Researcher: How does the starting nanobody sit on its target, small ribosomal subunit protein bS20 from the PVC group?

Target: MPHHQAQKKSLRQDAKRYERNRSAKSRVRTLEKKLRATLAKGDVEGARAQFKDVQKALDHAKSRKLLKAETVSRKKGQLAKHVNALAASSAQ

Starting design: QVQLVESGGGLVQPGGSLRLSCAASGFPFIMFSFAWFRQAPGKEREGVSWLEALSGRATYVDSVKDRFTISRHNANNTVYLQMNMLKPEDTAIYYCAAFVELYEDDHNLDDAYWGQGTQVTVSS

Here is the predicted structure of the unmutated complex.
């Protein structure tokens, strides 16, 4: 039954790829939610640390071709803007 | 403790004007985007206007564009909705919402703070 075995292997490989991709997307969303909550509290140091975590997750998603380079670059810029604005307001 | 307090509603004739206020406290005001929502009797709550925190960009639904203006005054932690050329269909309870947006046009309200609302009635 060679064609049945090849079909089963292909389905297993598709499931593994789907799960890794789903996990990478979920990781980005989870870290974005954490950063949003930290910004809402005004926690500058927490926001800086979590910004680094979100950047790494975005780069990982880019390397897996889940996000385009242009999208990742734009998102990083927008996140940096928020962290910098909080830091500037807290320095007052 | 977080508070959003809307005020400035009332009864006004068609063609009239009102200015709604949303006084905010208990969070870093400049980090938050704001929105005005409204709910007419028998209808679902709908978005009316949005003001992005950092860019200051305002957006509006088509039905109020050119009649309503959203603005913020950081010194007194207050957001305003200037409503001109009011129509009977603008009659609703108006709510202020505050939320953190990471990306432009995200409009993610999952963790938004909401006020209690202020009544606007446009009638002859």
């Amino acid at each position: 039954m060679p064609h049945h075995q090849a079909q089963k292997k292909s389905l297993r490989q598709d499931a593994k790829r789907y799960e890794r991709n789903r996990s990478a997307k979920s990781r980005v969303r989870t870290l974005e939610k954490k950063l949003r909550a930290t910004l809402a509290k005004g926690d500058v140091e927490g926001a800086r640390a979590q910004f680094k975590d979100v950047q790494k997750a975005l780069d990982h998603a880019k390397s897996r071709k889940l996000l385009k380079a242009e999208t990742v670059s734009r998102k990083k810029g927008q996140l940096a803007k928020h962290v910098n604005a909080l830091a500037a307001s807290s320095a007052q | 403790q977080v508070q959003l307090v809307e005020s400035g509603g009332g009864l006004v004739q068609p063609g009239g004007s009102l200015r709604l206020s949303c006084a905010a406290s208990g969070f870093p005001f400049i980090m938050f985007s704001f929105a005005w929502f409204r709910q007419a009797p028998g209808k679902e709550r709908e978005g009316v206007s949005w003001l992005e925190a950092l860019s200051g960009r305002a957006t509006y639904v088509d039905s109020v564009k050119d009649r309503f203006t959203i603005s913020r005054h950081n010194a007194n932690n207050t957001v305003y909705l200037q409503m001109n050329m009011l129509k009977p269909e603008d009659t609703a309870i108006y709510y202020c919402a505050a939320f953190v947006e990471l990306y432009e046009d995200d409009h993610n309200l999952d963790d938004a703070y909401w006020g209690q609302g202020t009544q606007v009635t446009v009638s002859s």

Modeller: All structures and binding changes here are computed, and none is confirmed by measurement. Numbering is sequential along each chain, not an antibody scheme.

The nanobody lies against the target's helices. In CDR1, P28 and F32 touch target A40, I30 meets target S89, and M31 rests on target H82, A85 and L86. CDR2's L54 lies alongside. In CDR3, V100 and L102 cover the surface around target R36, E101's backbone hydrogen-bonds to target H82, Y103 hydrogen-bonds to target E32, and D111 forms a salt bridge with target K33.

Researcher: What do the binder substitutions M31L, F32E, L102I and E104Q do?

Modeller: The modelled interaction gets much weaker, with no reliable pose. Reshaping M31 and L102 may spoil their fit against target leucines, while F32E puts a charge beside nonpolar target A40. Their effects cannot be separated.

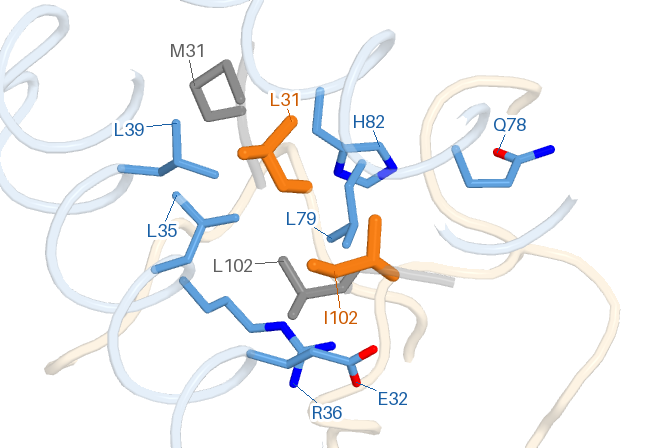
L102I and M31L near target E32, R36, L79 and H82, with old side chains gray, new ones orange and target residues blue. In every panel, a dashed line is a polar contact in that particular model; the text goes by what most predictions agree on, which may be fewer bonds.

Researcher: And V100E with E104L?

Modeller: Predicted binding is far weaker, and the placement is uncertain. V100 sits against target R36, L39 and A40, whereas E104 only grazes target Q78, so partly burying a charge at 100 is the likelier cost.

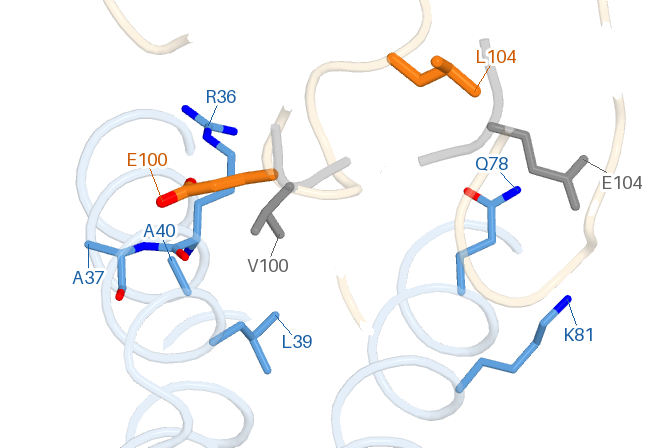
V100E and E104L laid onto the parent's pose, near target R36, L39, A40 and Q78.

Researcher: What about P28V, V100I and D106E?

Modeller: The modelled interaction gets stronger, and this variant becomes the parent sequence. V28 has the backbone NH that proline lacks, and its backbone now hydrogen-bonds to that of target A40. I100 keeps valine's contacts, and the longer E106 reaches a salt bridge with target K75. Binder D111 also pairs with target R36. Any of these could contribute.

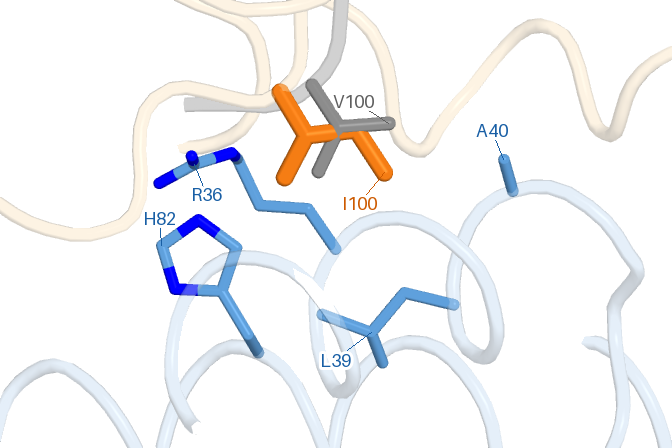
V100I beside target R36, L39, A40 and H82.

Researcher: How do I30E, L102W and Y103M fare?

Modeller: Much weaker in the model, without a dependable pose. Tryptophan may crowd L102's place between target R36 and L79, and methionine lacks the hydroxyl that Y103 can offer target E32.

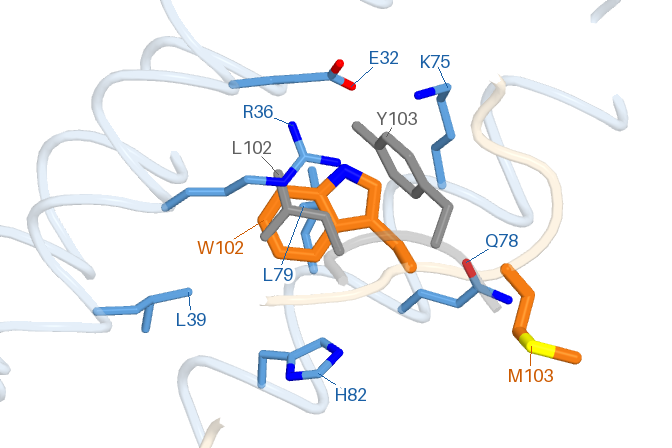
L102W and Y103M near target E32, R36, K75 and L79.

Researcher: And Y103R with D110K?

Modeller: The modelled interaction weakens sharply. R103 forms a salt bridge with target E32 but brings positive charge close to target K75, which loses its pairing with binder E106. Position 110 makes no lasting contact either way, so repulsion and lost ring packing at 103 are plausible causes.

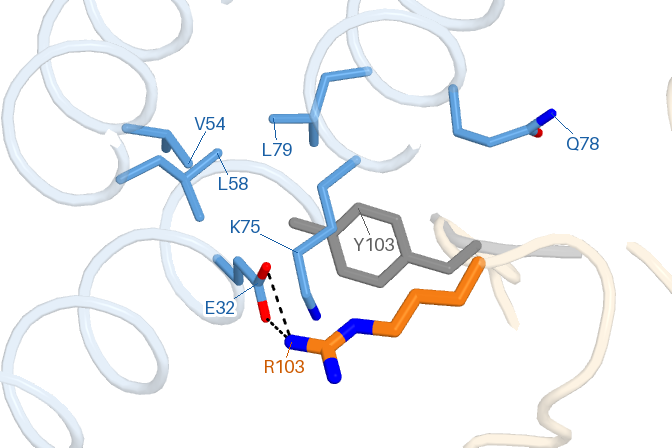
Y103R among target E32, K75, Q78 and L79.

Researcher: What follows from L54K, I100Y and L102T?

Modeller: A much weaker predicted interaction, with no trustworthy placement. Lysine brings like charge toward target K81, tyrosine may be too bulky against target L39, and threonine offers target L79 less nonpolar surface.

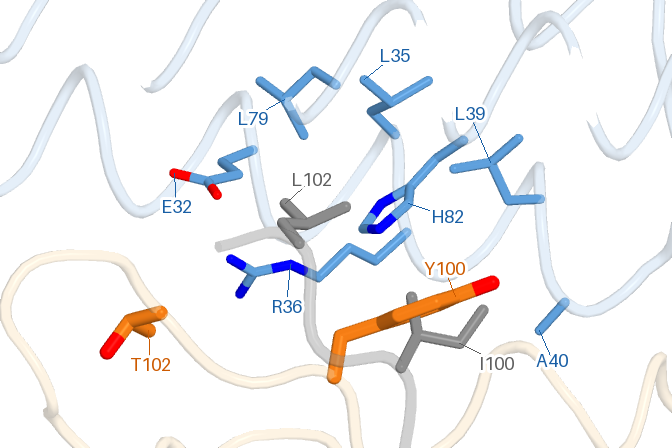
I100Y and L102T near target R36, L39, A40 and L79.

Researcher: What about F27I, F32Y and E104D?

Modeller: The modelled interaction gets weaker. Y32 still touches target A40, but the shorter D104 trades a salt bridge with target K81 for a hydrogen bond to target Q78. The binder also loses V28's backbone bond and E106's salt bridge, which may add to the cost.

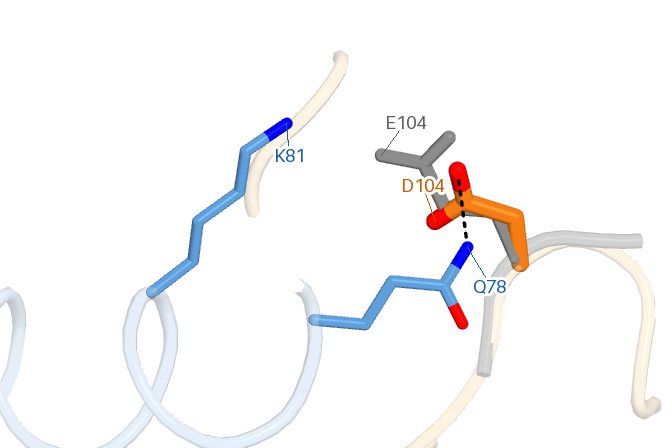
E104D beside target Q78 and K81.

Researcher: And V28W, M31K and F32M?

Modeller: Predicted strength is about the same, so the parent sequence stays. W28 keeps the backbone bond and packs against target G42 and L86, while K31 gives up methionine's packing and only brushes target A85. M32 still meets target A40. Gains and losses may cancel.

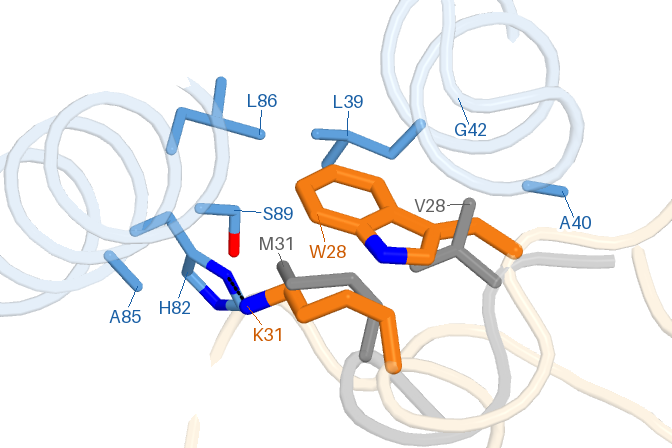
V28W and M31K near target A40, G42, A85 and L86.

Researcher: What do F27R, Y103L, E104P and D111Y do?

Modeller: They greatly weaken the modelled interaction and leave the pose unresolved. The variant removes Y103's hydroxyl and the acidic groups that pair with target K81, K33 and R36. Proline may also distort CDR3.

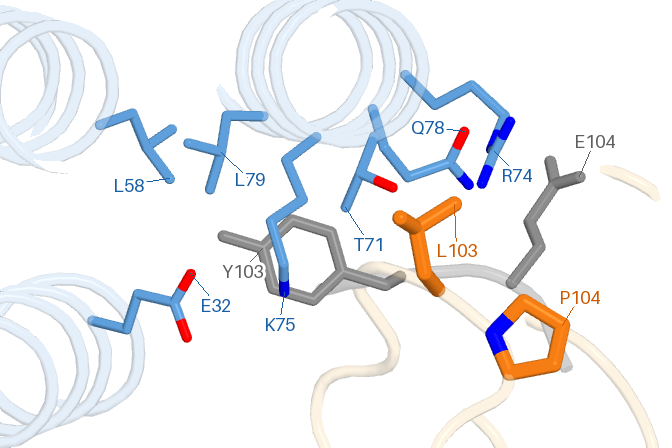
Y103L and E104P near target E32, K75, Q78 and L79.

Researcher: How about F32M, A53S, F99Y and E101Q?

Modeller: The modelled interaction strengthens, making this the parent sequence. The substituted residues' contacts hardly explain it: M32 still touches target A40, Q101 keeps the backbone bond to target H82, S53 only grazes that histidine, and Y99 makes no steady contact. Elsewhere, binder F27 settles on target A40 and E104's backbone bonds to target Q78, so the loops may sit better, although D111 loses its salt bridge with target K33.

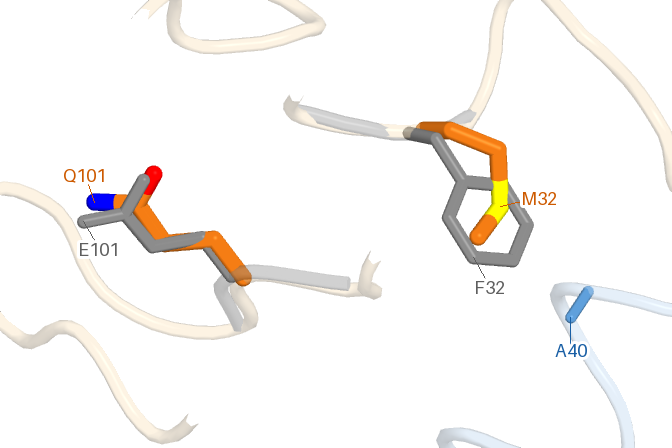
F32M and E101Q, shown with target A40.

Researcher: And V28R, M32F, E104D and H107I?

Modeller: The computed interaction is essentially unchanged, and these are not kept. R28 adds hydrogen bonds to target S89 and S90, while F32 and D104 preserve the earlier contacts. Lost packing by binder F27 and M31 may offset the gain.

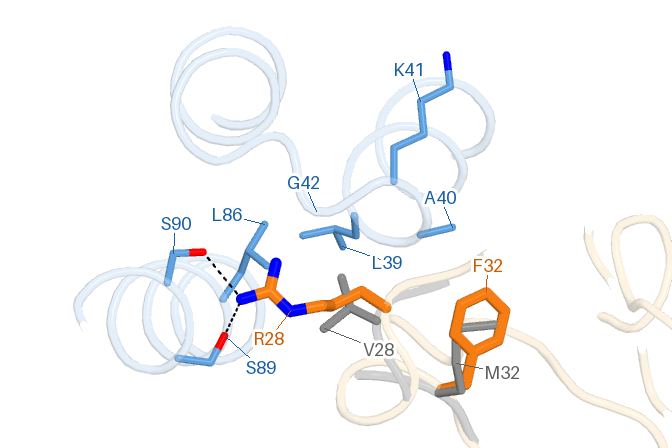
V28R and M32F near target A40, L86, S89 and S90.

Researcher: What happens with V28Y, L102N and D111R?

Modeller: Predicted binding is much weaker, and no pose is convincing. Position 28 has accepted large residues, so suspicion falls on polar asparagine among target L35 and L79, and on arginine replacing the acidic partner of target R36.

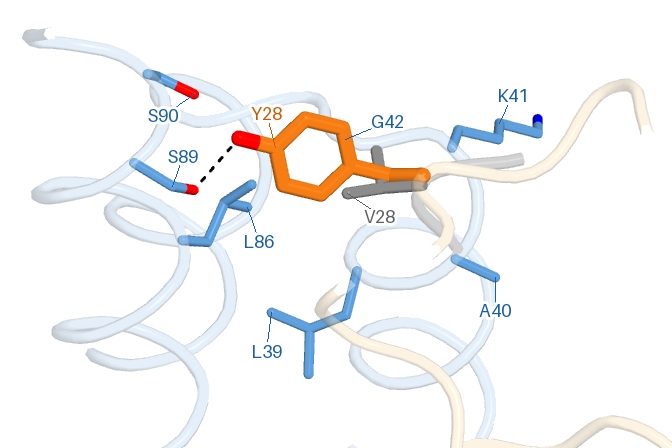
V28Y near target A40, G42 and L86.

Researcher: And F27Y, S53D, I100Q and N108H?

Modeller: The modelled interaction is far weaker, with no settled arrangement. Glutamine puts a polar group where I100 covers target L39 and A40, and aspartate may be hard to accommodate beside target H82, but neither is isolated.

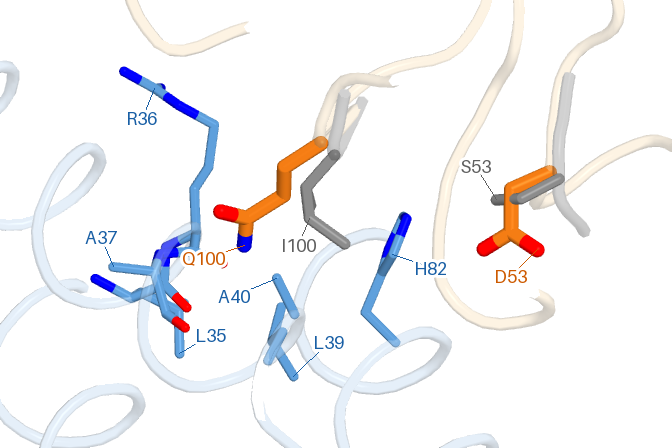
I100Q and S53D laid onto the parent's pose, near target L39, A40 and H82.

Researcher: What about F27S, I100F, L102M and Y103W?

Modeller: Much weaker in the prediction. W103 keeps the hydrogen bond to target E32 and F100 reaches target F51, but binder positions 27, 28, 32 and 100 lose contacts with target A40, and E106 loses its salt bridge. The larger rings may push the loops out of place.

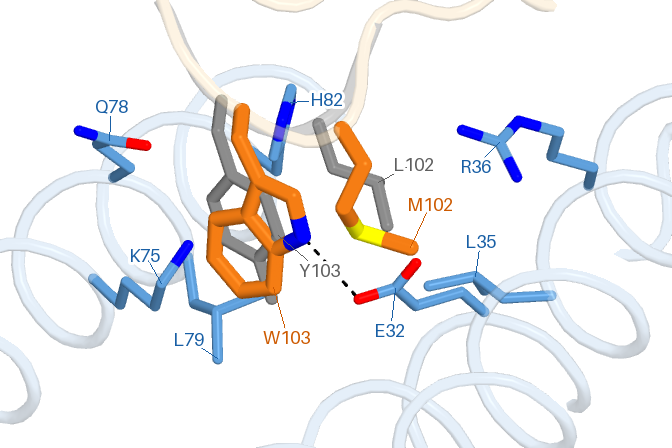
Y103W and L102M near target E32, L35, K75 and L79.

Researcher: How do H107V and N108V fare?

Modeller: The modelled interaction gets stronger, and both enter the parent sequence. N108 only skims target R36, whereas V108 packs against it, plausibly along arginine's nonpolar stem. V107 makes no steady contact, though it could influence loop shape.

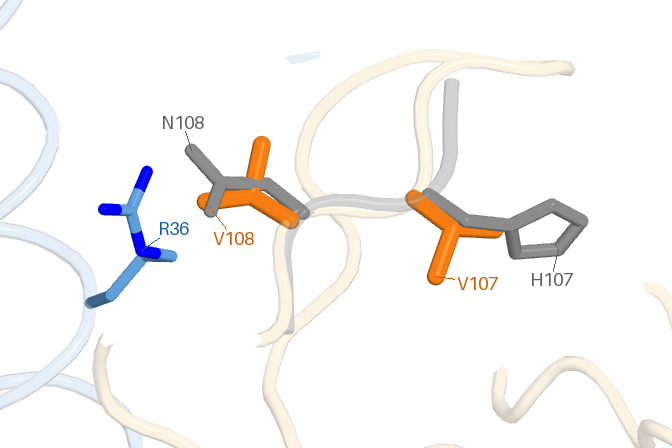
N108V and H107V, shown with target R36.

Researcher: And G26F, L102M and V108I?

Modeller: Predicted binding weakens greatly. M102 adds contacts with target L35 and L39, and I108 stays on target R36, yet CDR1 loses contacts with target A40 and S89, including V28's backbone bond. F26 has no steady target contact, but replacing flexible glycine may reshape that loop. Methionine could also shift the fit.

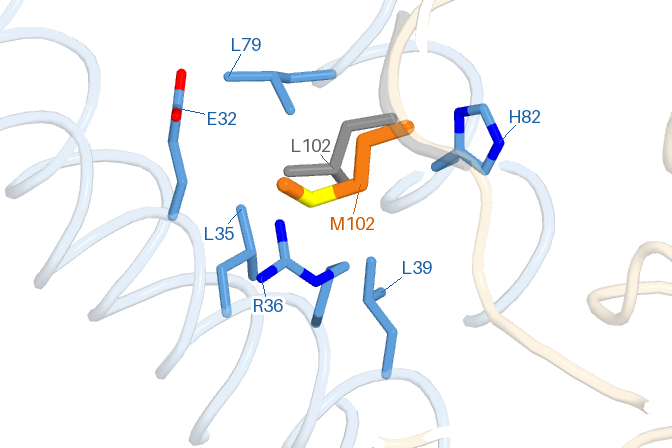
L102M among target E32, L35, R36, L39 and L79.

Researcher: What do I30Y, L54Q and Y103G do?

Modeller: The modelled interaction becomes far weaker, with no credible pose. Glycine removes the ring lying against target K75, Q78 and L79, along with the bond to target E32. The other substitutions may disturb packing at target S89 and H82.

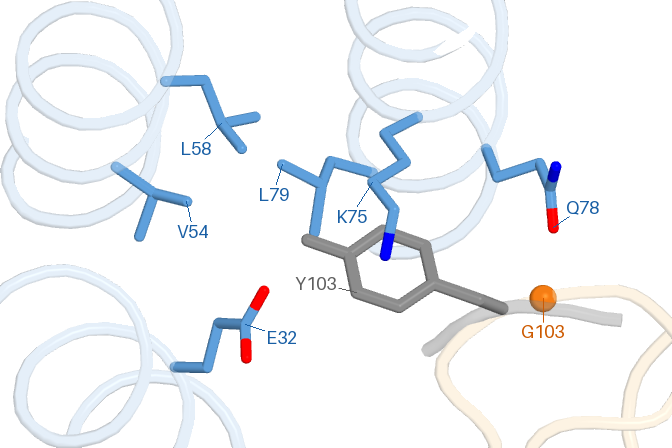
Y103G laid onto the parent's pose, near target E32, K75, Q78 and L79.

Researcher: Which design is best overall?

Modeller: The one carrying P28V, F32M, A53S, F99Y, V100I, E101Q, D106E, H107V and N108V. Its modelled interaction is far stronger than the starting design's, and its interface is confidently predicted.

Final design: QVQLVESGGGLVQPGGSLRLSCAASGFVFIMMSFAWFRQAPGKEREGVSWLESLSGRATYVDSVKDRFTISRHNANNTVYLQMNMLKPEDTAIYYCAAYIQLYEDEVVLDDAYWGQGTQVTVSS

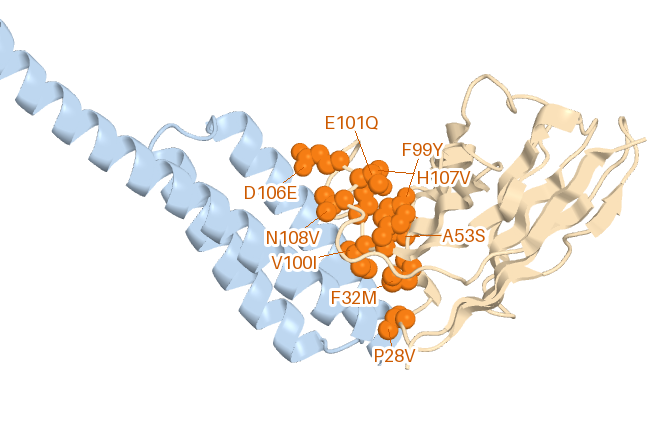
The final complex, with the target pale blue, the binder pale orange and side chains that differ from the start as orange spheres.

Researcher: What does this target want from a binder?

Modeller: The predictions favor medium-sized aliphatic residues at binder 100 and 102, against target R36, L39 and L79, and tyrosine at 103, combining ring packing with a hydrogen bond to target E32. Around these, they favor acidic residues at binder 106 and 111 facing target K75 and R36, nonpolar packing at binder 30, 31, 54 and 108, and a backbone at 28 that can bond to target A40. The side chains at binder 28 and 32 appear more forgiving.

Because substitutions come in groups, these preferences are inferences. They argue against polar residues or bulky rings at 100 and 102, replacing Y103, and positive charge near target K75 or R36. Extra local contacts also seem a poor trade when CDR1 loses its hold on target A40.